The target was a protein adenylyltransferase, or possibly one domain of it, with this sequence: MVKKELISRIVPYLERRGVKKISVFGAYARGEENPDSDMDILVEFSGRKSLLDLVKIERELSEFLGINVELLTEKAISPYLIDRIKKEAQLISV

The starting binder was a nanobody (VHH) of 125 residues: QVQLVESGGGSVQAGGSLRLSCAASGNILSFKAMGWFRQGPGKEREGVASIKPRFLMIYYTDSVKGRFTISQDNAKNTIYLQMNSLKPEDTAMYFCAGRLVNRDPDGRIVFTLYWGRGTQVTVSS

Predicted starting complex, target first:
Amino acid sequence: MVKKELISRIVPYLERRGVKKISVFGAYARGEENPDSDMDILVEFSGRKSLLDLVKIERELSEFLGINVELLTEKAISPYLIDRIKKEAQLISV
Amino acid sequence: QVQLVESGGGSVQAGGSLRLSCAASGNILSFKAMGWFRQGPGKEREGVASIKPRFLMIYYTDSVKGRFTISQDNAKNTIYLQMNSLKPEDTAMYFCAGRLVNRDPDGRIVFTLYWGRGTQVTVSS
């Protein structure tokens, strides 16, 4: 389970940038993270984003949190992987 | 340290195909992202295709969707760009790029982008 302190930082940042749905998966969702763990975030944008937009958001959020963020979108991931990711994902957006 | 070596460029008639390779000196699963950029005559460098190797997350710029395919071979530490239905406007120097994340001595996240030297693709009408 992602800690409330992290949720309160992630959600406002991403919502201001046009994200309508935010889920965390991987080590942070399982509570198995260490200081070098990536934070894996699955997002759904309200509108279309360029590759450069995604890279900028990912970089800025990583710098803000001090954690390497992997920002993923459902449309860009293989259908076979997305089902496994969704099974462990923690929805953190309201 | 990190080296990216492109190959597979050349000249081809419009409608033809080419396959570019980018061999990395290390494990491609260590890259946050890898991809292909291109720069045509008198134009700015643009992104063509990218992949997050650990997630198989793939992005294409609109002008190449349906014609180009990025892929990876983890055993060979190589990514590929299969370019089909080539057009004269695809003529460019094609660069492989790889993005790594590290921490500096103060513990801050640092992103480093590595480039290959490029391989020329020329499509004649």
């Amino acid at each position: 389970m992602v800690k409330k302190e992290l949720i309160s930082r992630i959600v406002p940042y991403l919502e201001r940038r046009g994200v309508k749905k935010i889920s965390v998966f991987g080590a942070y969702a399982r509570g198995e993270e260490n200081p070098d763990s990536d934070m894996d975030i699955l997002v759904e944008f309200s509108g279309r984003k360029s590759l450069l937009d995604l890279v900028k958001i990912e970089r800025e959020l990583s710098e803000f949190l001090g954690i390497n963020v992997e920002l993923l979108t459902e449309k860009a991931i293989s259908p076979y992987l997305i089902d496994r990711i969704k099974k462990e994902a923690q929805l953190i957006s309201v | 340290q990190v080296q990216l070596v492109e190959s597979g460029g050349g000249s081809v008639q419009a409608g033809g195909s080419l396959r570019l390779s980018c061999a990395a000196s290390g494990n491609i699963l260590s890259f946050k992202a890898m991809g292909w950029f291109r720069q045509g005559p008198g134009k700015e460098r643009e992104g063509v295709a990218s992949i997050k190797p650990r997630f198989l997350m793939i992005y294409y710029t609109d002008s190449v969707k349906g014609r180009f395919t990025i892929s990876q071979d983890n055993a060979k530490n190589t990514i590929y760009l299969q370019m089909n239905s080539l057009k004269p406007e695809d003529t460019a120097m094609y660069f492989c790029a790889g993005r790594l994340v590290n921490r500096d001595p103060d513990g801050r996240i640092v992103f480093t982008l590595y480039w290959g030297r490029g391989t020329q693709v020329t499509v004649s009408s």

The site spanned helices, strands and loops. The target's helices presented hydrophobic L51, L52, L54, V55 and A76 alongside charged E58 and R59. Its strands contributed D40, E70 and L72, and its loops included D36, D38 and the stretch from G66 to N68. The binder's CDR1 and CDR2 met acidic E58 and E70 with basic side chains, CDR2 also covered L72, and CDR3 reached from R59 to the loops. Residues are numbered sequentially along each chain, with no antibody numbering scheme.

All structures and effects on binding were computed, and none was tested by experiment. Each trial was compared with the parent sequence, the best design up to that point.

Trial 1 changed K to Y at position 52 and F to H at position 111. The binder's K52 had formed salt bridges with the target's E58 and E70 and lain against L72, while F111 had rested on R59 and S62. In this binder, the pair was predicted to reduce binding sharply. No reliable bound arrangement emerged. Losing a positive charge between acidic residues was a plausible cause, but the more polar ring at 111 could also have mattered.

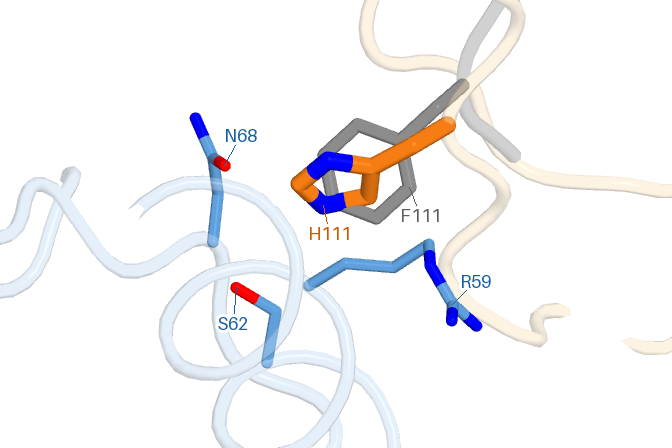
F to H at position 111 near the target's R59, S62 and N68, with the old side chain gray, the new one orange and the target's residues blue. The close-ups each come from a single predicted structure, whose polar contacts are dashed; a bond that most other predictions lack is treated as absent in the text.

Trial 2 changed R to N at position 103 and F to M at position 111. R103 had paired with the target's D36 and hydrogen-bonded to the backbone of P35 and G66, and F111 had covered R59 and S62. Relative to the parent sequence, the modeled association weakened greatly. The binder could not be placed with confidence. Asparagine lacks arginine's reach and charge, and methionine lacks a flat ring, so either replacement might have been responsible.

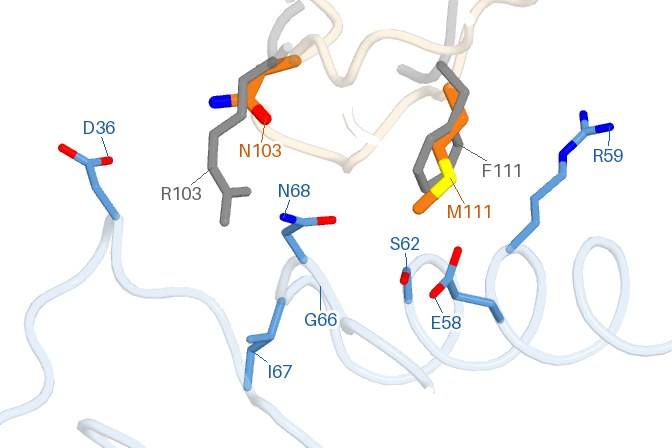
F to M at position 111 and R to N at position 103, with target residues including D36, R59, S62 and G66.

Trial 3 changed I to A at position 58, where the binder's backbone had hydrogen-bonded to the backbone of the target's A76. With this replacement, the binder was expected to bind about as before, and I58 stayed. The hydrogen bond survived, presumably because it used no side-chain atoms.

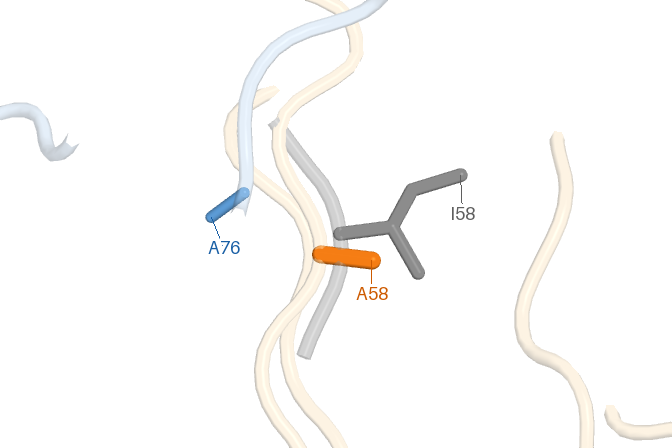
I to A at position 58, beside the target's A76.

Trial 4 changed M to V at position 57 and V to T at position 101. M57 had lain against the target's L72, A76 and I77, and V101 against N68. For this pair, predicted binding was lower. V57 kept the same partners, and T101 added a hydrogen bond to N68. However, the binder's K32 lost its hold on E58 and its own hydrogen bond to N68, gaining a salt bridge with D38. Threonine may have competed with K32 for N68, although neither replacement was tested alone.

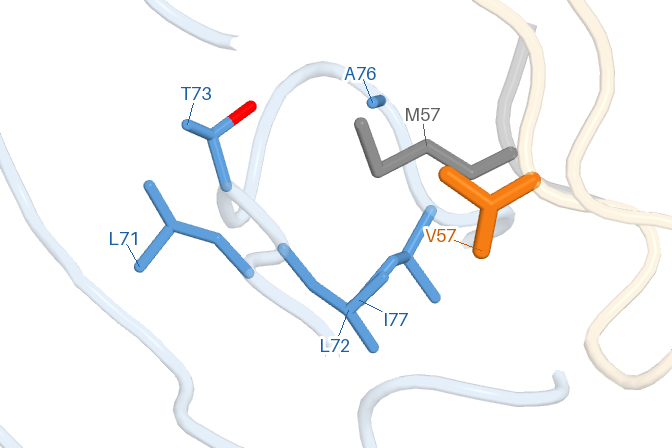
M to V at position 57, with the target's L71, L72, T73, A76 and I77.

Trial 5 changed A to R at position 33 in CDR1, where alanine had made no lasting contact with the target. In this binder, the replacement boosted predicted binding, and R33 entered the parent sequence. It lay against the target's L51 and V55. Arginine has a long hydrocarbon stem beneath its charged tip, which probably covered helix surface that alanine could not reach.

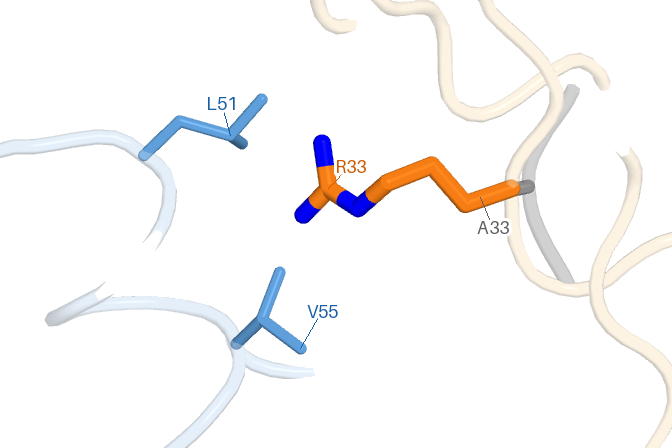
A to R at position 33, beside the target's L51 and V55.

Trial 6 changed I to L at position 109, which had rested on the target's G66, I67 and N68. Relative to the parent sequence, this strengthened the computed association, and L109 was carried forward. Leucine kept those partners and also reached S62, while the binder's Y59 gained contact with L54 and a hydrogen bond to T73. Leucine branches farther from the backbone than isoleucine, and that shape apparently fitted better at the end of the target's helix.

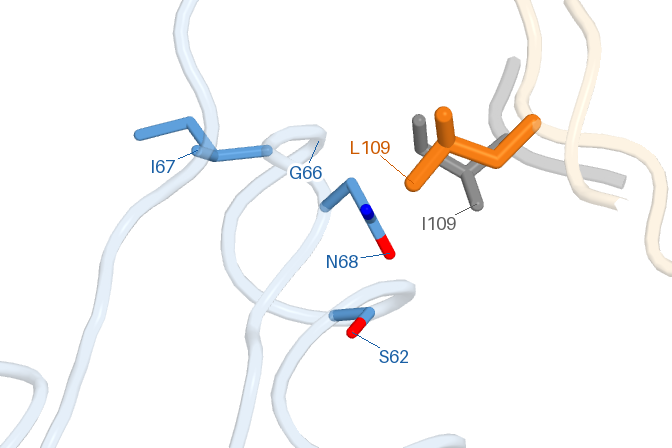
I to L at position 109, with the target's S62, G66, I67 and N68.

Trial 7 changed M to V at position 57 and R to V at position 103. M57 had covered the target's L72, A76 and I77, and R103 had engaged D36 and the backbone of G66. With both replacements, the binder was predicted to bind far less avidly. No dependable complex was obtained. V57 had been compatible with a bound structure in trial 4, so suspicion fell mainly on position 103, where valine could offer neither a charge nor a side-chain hydrogen bond.

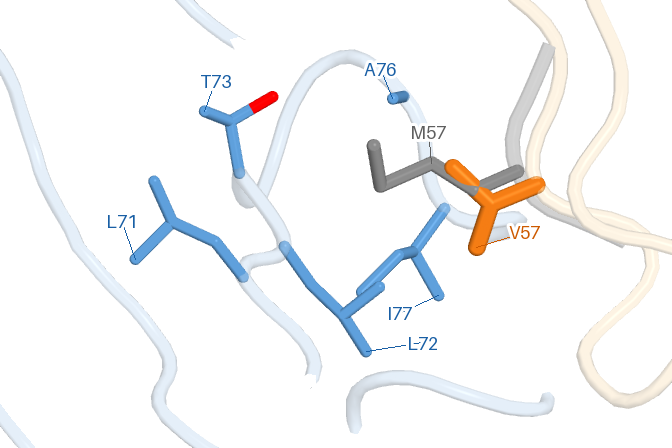
M to V at position 57, shown with the target's L71, L72, T73, A76 and I77.

Trial 8 changed Y to W at position 59 and L to H at position 109. Y59 had touched the target's L51, L54 and A76 and hydrogen-bonded to T73, while L109 had contacted S62 and G66 through N68. For this pair, modeled binding was much lower. W59 met only the target's S50 and L51. H109 gained a hydrogen bond to the backbone of N68 but lost S62 and G66, and the binder's R103 shifted its backbone hydrogen bond from G66 to P35. Either ring may have fitted its space poorly.

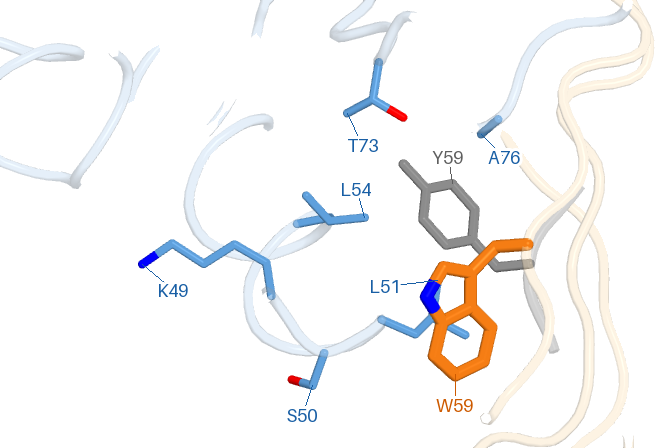
Y to W at position 59, with target residues including S50, L51, L54, T73 and A76.

Trial 9 changed L to D at position 113, a CDR3 residue with no persistent target contact. In this binder, the replacement left predicted binding essentially unaltered and was not retained. Aspartate found no steady partner either, which probably explained why so different a side chain mattered so little.

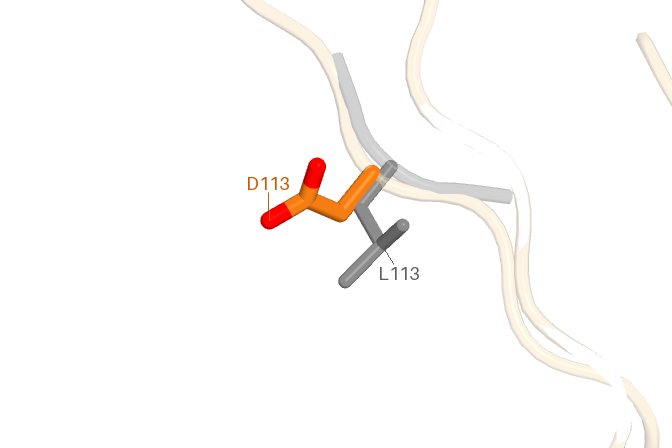
L to D at position 113, with no target residue close enough to be drawn.

Trial 10 changed M to A at position 57, which had touched the target's L72, A76 and I77. Relative to the parent sequence, the modeled association hardly changed, and M57 stayed. Alanine still met L72 and A76, suggesting that a long side chain was dispensable. The binder's K32 again gave up E58 and N68 and paired with D38, but here R33 formed a salt bridge with E58, perhaps compensating.

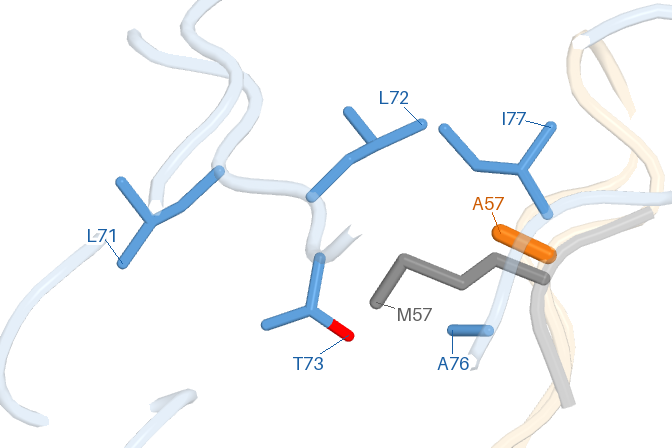
M to A at position 57, with the target's L71, L72, T73, A76 and I77.

Trial 11 changed R to K at position 99 and R to S at position 103. R99 had sat near the target's like-charged R59, and R103 had held D36 and the backbone of G66. With these replacements, the binder was expected to bind much less avidly. Its position on the target could not be established. Lysine preserved the charge at 99, so the short serine was the likelier cause. Every replacement of R103 had accompanied a large predicted loss, though always alongside another change.

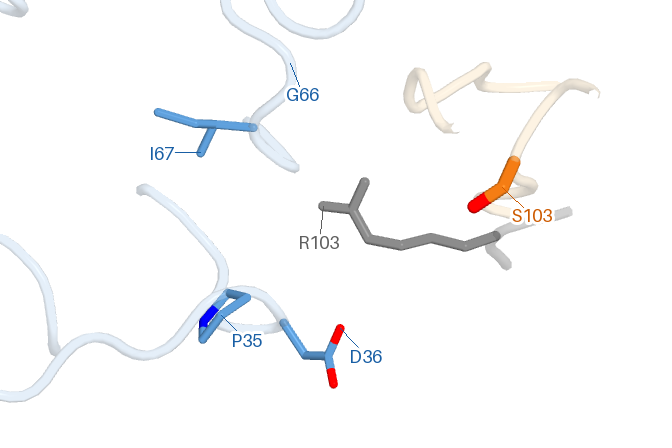
R to S at position 103, with the target's P35, D36, G66 and I67.

Trial 12 changed R to W at position 54 and R to L at position 99. R54 had formed salt bridges with the target's D38 and D40, and R99 had been close to R59. For this pair, computed binding was steady, and neither replacement was kept. W54 made no lasting contact, L99 only grazed the target's V55, and the binder's F55 and Y59 lost or exchanged some partners. Relief of repulsion at 99 may have offset the lost salt bridges, or both may have mattered little.

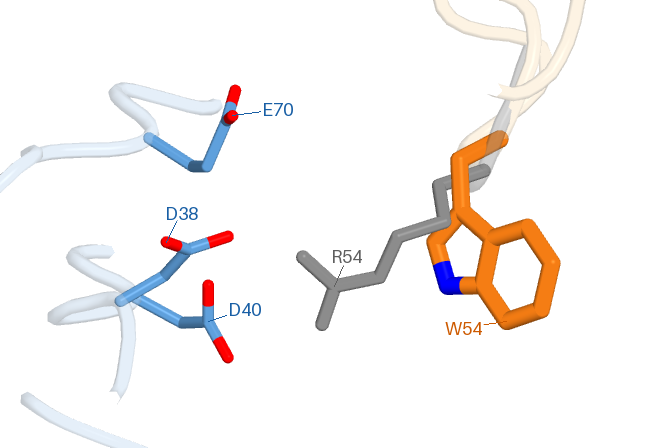
R to W at position 54, with the target's D38, D40 and E70.

Trial 13 changed L to Q at position 56 and Y to N at position 59. L56 had lain against the target's S78 and L81, with a backbone hydrogen bond to S78. Y59 had touched L51, L54 and A76 and hydrogen-bonded to T73. In this binder, the pair boosted predicted binding, and both replacements joined the parent sequence. Q56 merely brushed A76 and I77, and N59 kept only L51. These sparser contacts did not explain the gain, and neither replacement could be credited separately.

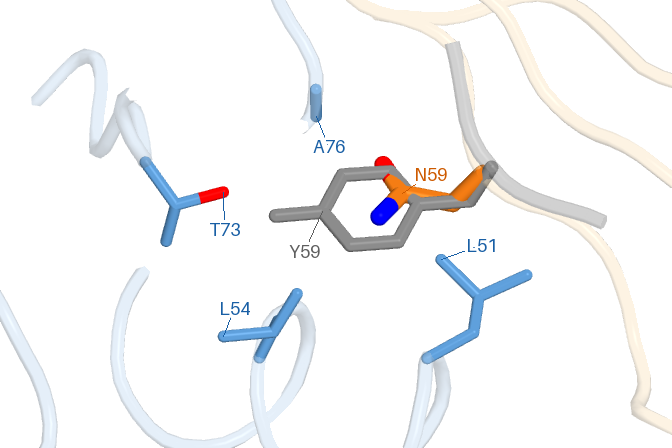
Y to N at position 59, with the target's L51, L54, T73 and A76.

Trial 14 changed R to E at position 99 and L to D at position 113. Neither residue had a steady target contact in the current parent sequence. Relative to that sequence, the pair strengthened the modeled association, and both replacements were carried forward. E99 and D113 each formed a salt bridge with the target's R59, although E99 also lay near the like-charged E58. Elsewhere, the binder's F37 gained contact with L52, R54 with E70 and F111 with S62, while its S50 left L51. D113 had made no difference in trial 9, so reversing the charge at 99 may have allowed both acids to engage R59.

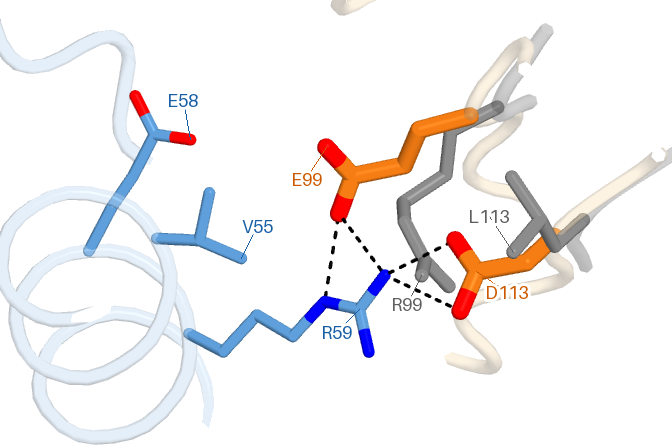
R to E at position 99 and L to D at position 113, with the target's V55, E58 and R59.

Trial 15 changed L to D at position 109, where leucine had rested on the target's S62, I67 and N68. With this replacement, the binder was predicted to bind far less avidly. Aspartate touched only N68, hydrogen-bonding to its backbone, and the binder's R103 lost its bond to G66. The new hydrogen bond probably could not repay the lost packing and the cost of drawing a charge out of water.

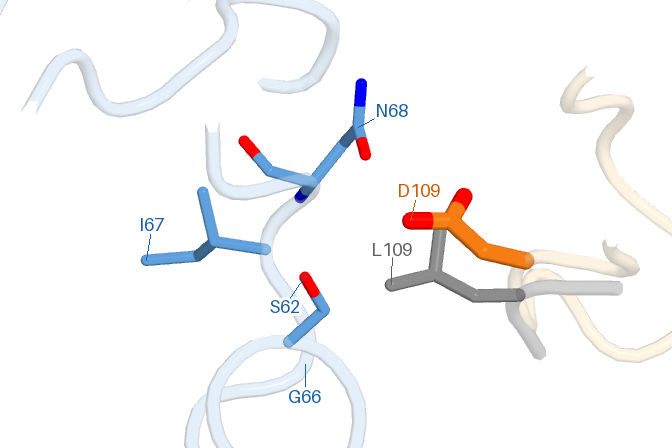
L to D at position 109, with the target's S62, G66, I67 and N68.

Trial 16 changed L to G at position 109, removing the side chain that had touched the target's S62, I67 and N68. For this replacement, predicted binding was lower. Glycine made no stable contact, and the binder's R103 again lost G66, though it came to lie against D36. The loss was milder than with aspartate, suggesting that an empty space cost less than a misplaced charge.

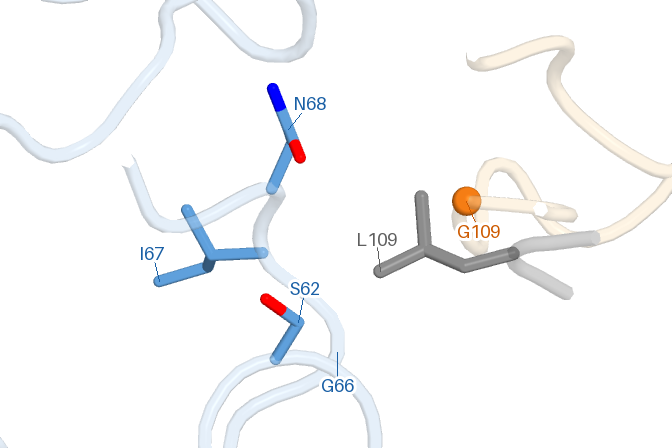
L to G at position 109, with the target's S62, G66, I67 and N68.

The best design overall came from trial 14 and carried the replacements R33, Q56, N59, E99, L109 and D113. It was predicted to bind far better than the starting nanobody, through a confidently modeled interface. Its sequence was: QVQLVESGGGSVQAGGSLRLSCAASGNILSFKRMGWFRQGPGKEREGVASIKPRFQMINYTDSVKGRFTISQDNAKNTIYLQMNSLKPEDTAMYFCAGELVNRDPDGRLVFTDYWGRGTQVTVSS

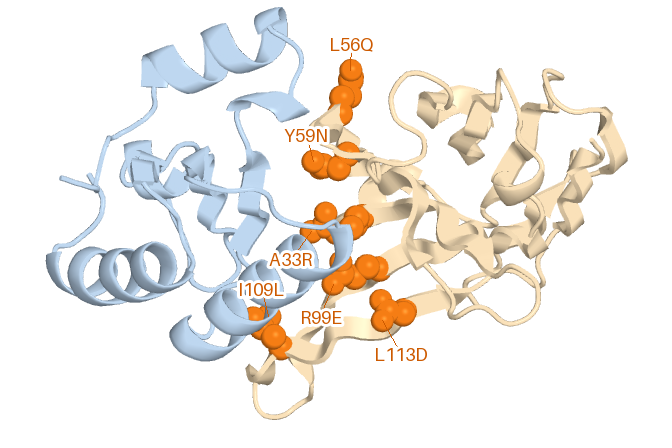
The final complex, with the target pale blue, the binder pale orange and the side chains that differ from the start as orange spheres.

Taken together, the predictions favored positive charge facing the target's E58 and E70, supplied by the binder's K32, K52 and R54, and negative charge facing R59, supplied jointly by positions 99 and 113. They favored a long side chain at 33, where arginine covered V55 and, in the final complex, paired with E58. At 109, leucine was the best residue tried against the target's S62, I67 and N68. The binder's F55 and M57 covered L72, and its F111 lay over R59 and S62. Positions 57 and 58 each tolerated alanine, and the smaller N59 was favored in combination with Q56.

The predictions argued against aspartate or glycine at 109. Less directly, because those replacements came in pairs, they argued against shortening R103, replacing K52 or F111, combining V57 with T101, and combining W59 with H109. At this site, an added hydrogen bond was no assurance of better predicted binding when other packing or charge pairing was lost along the way.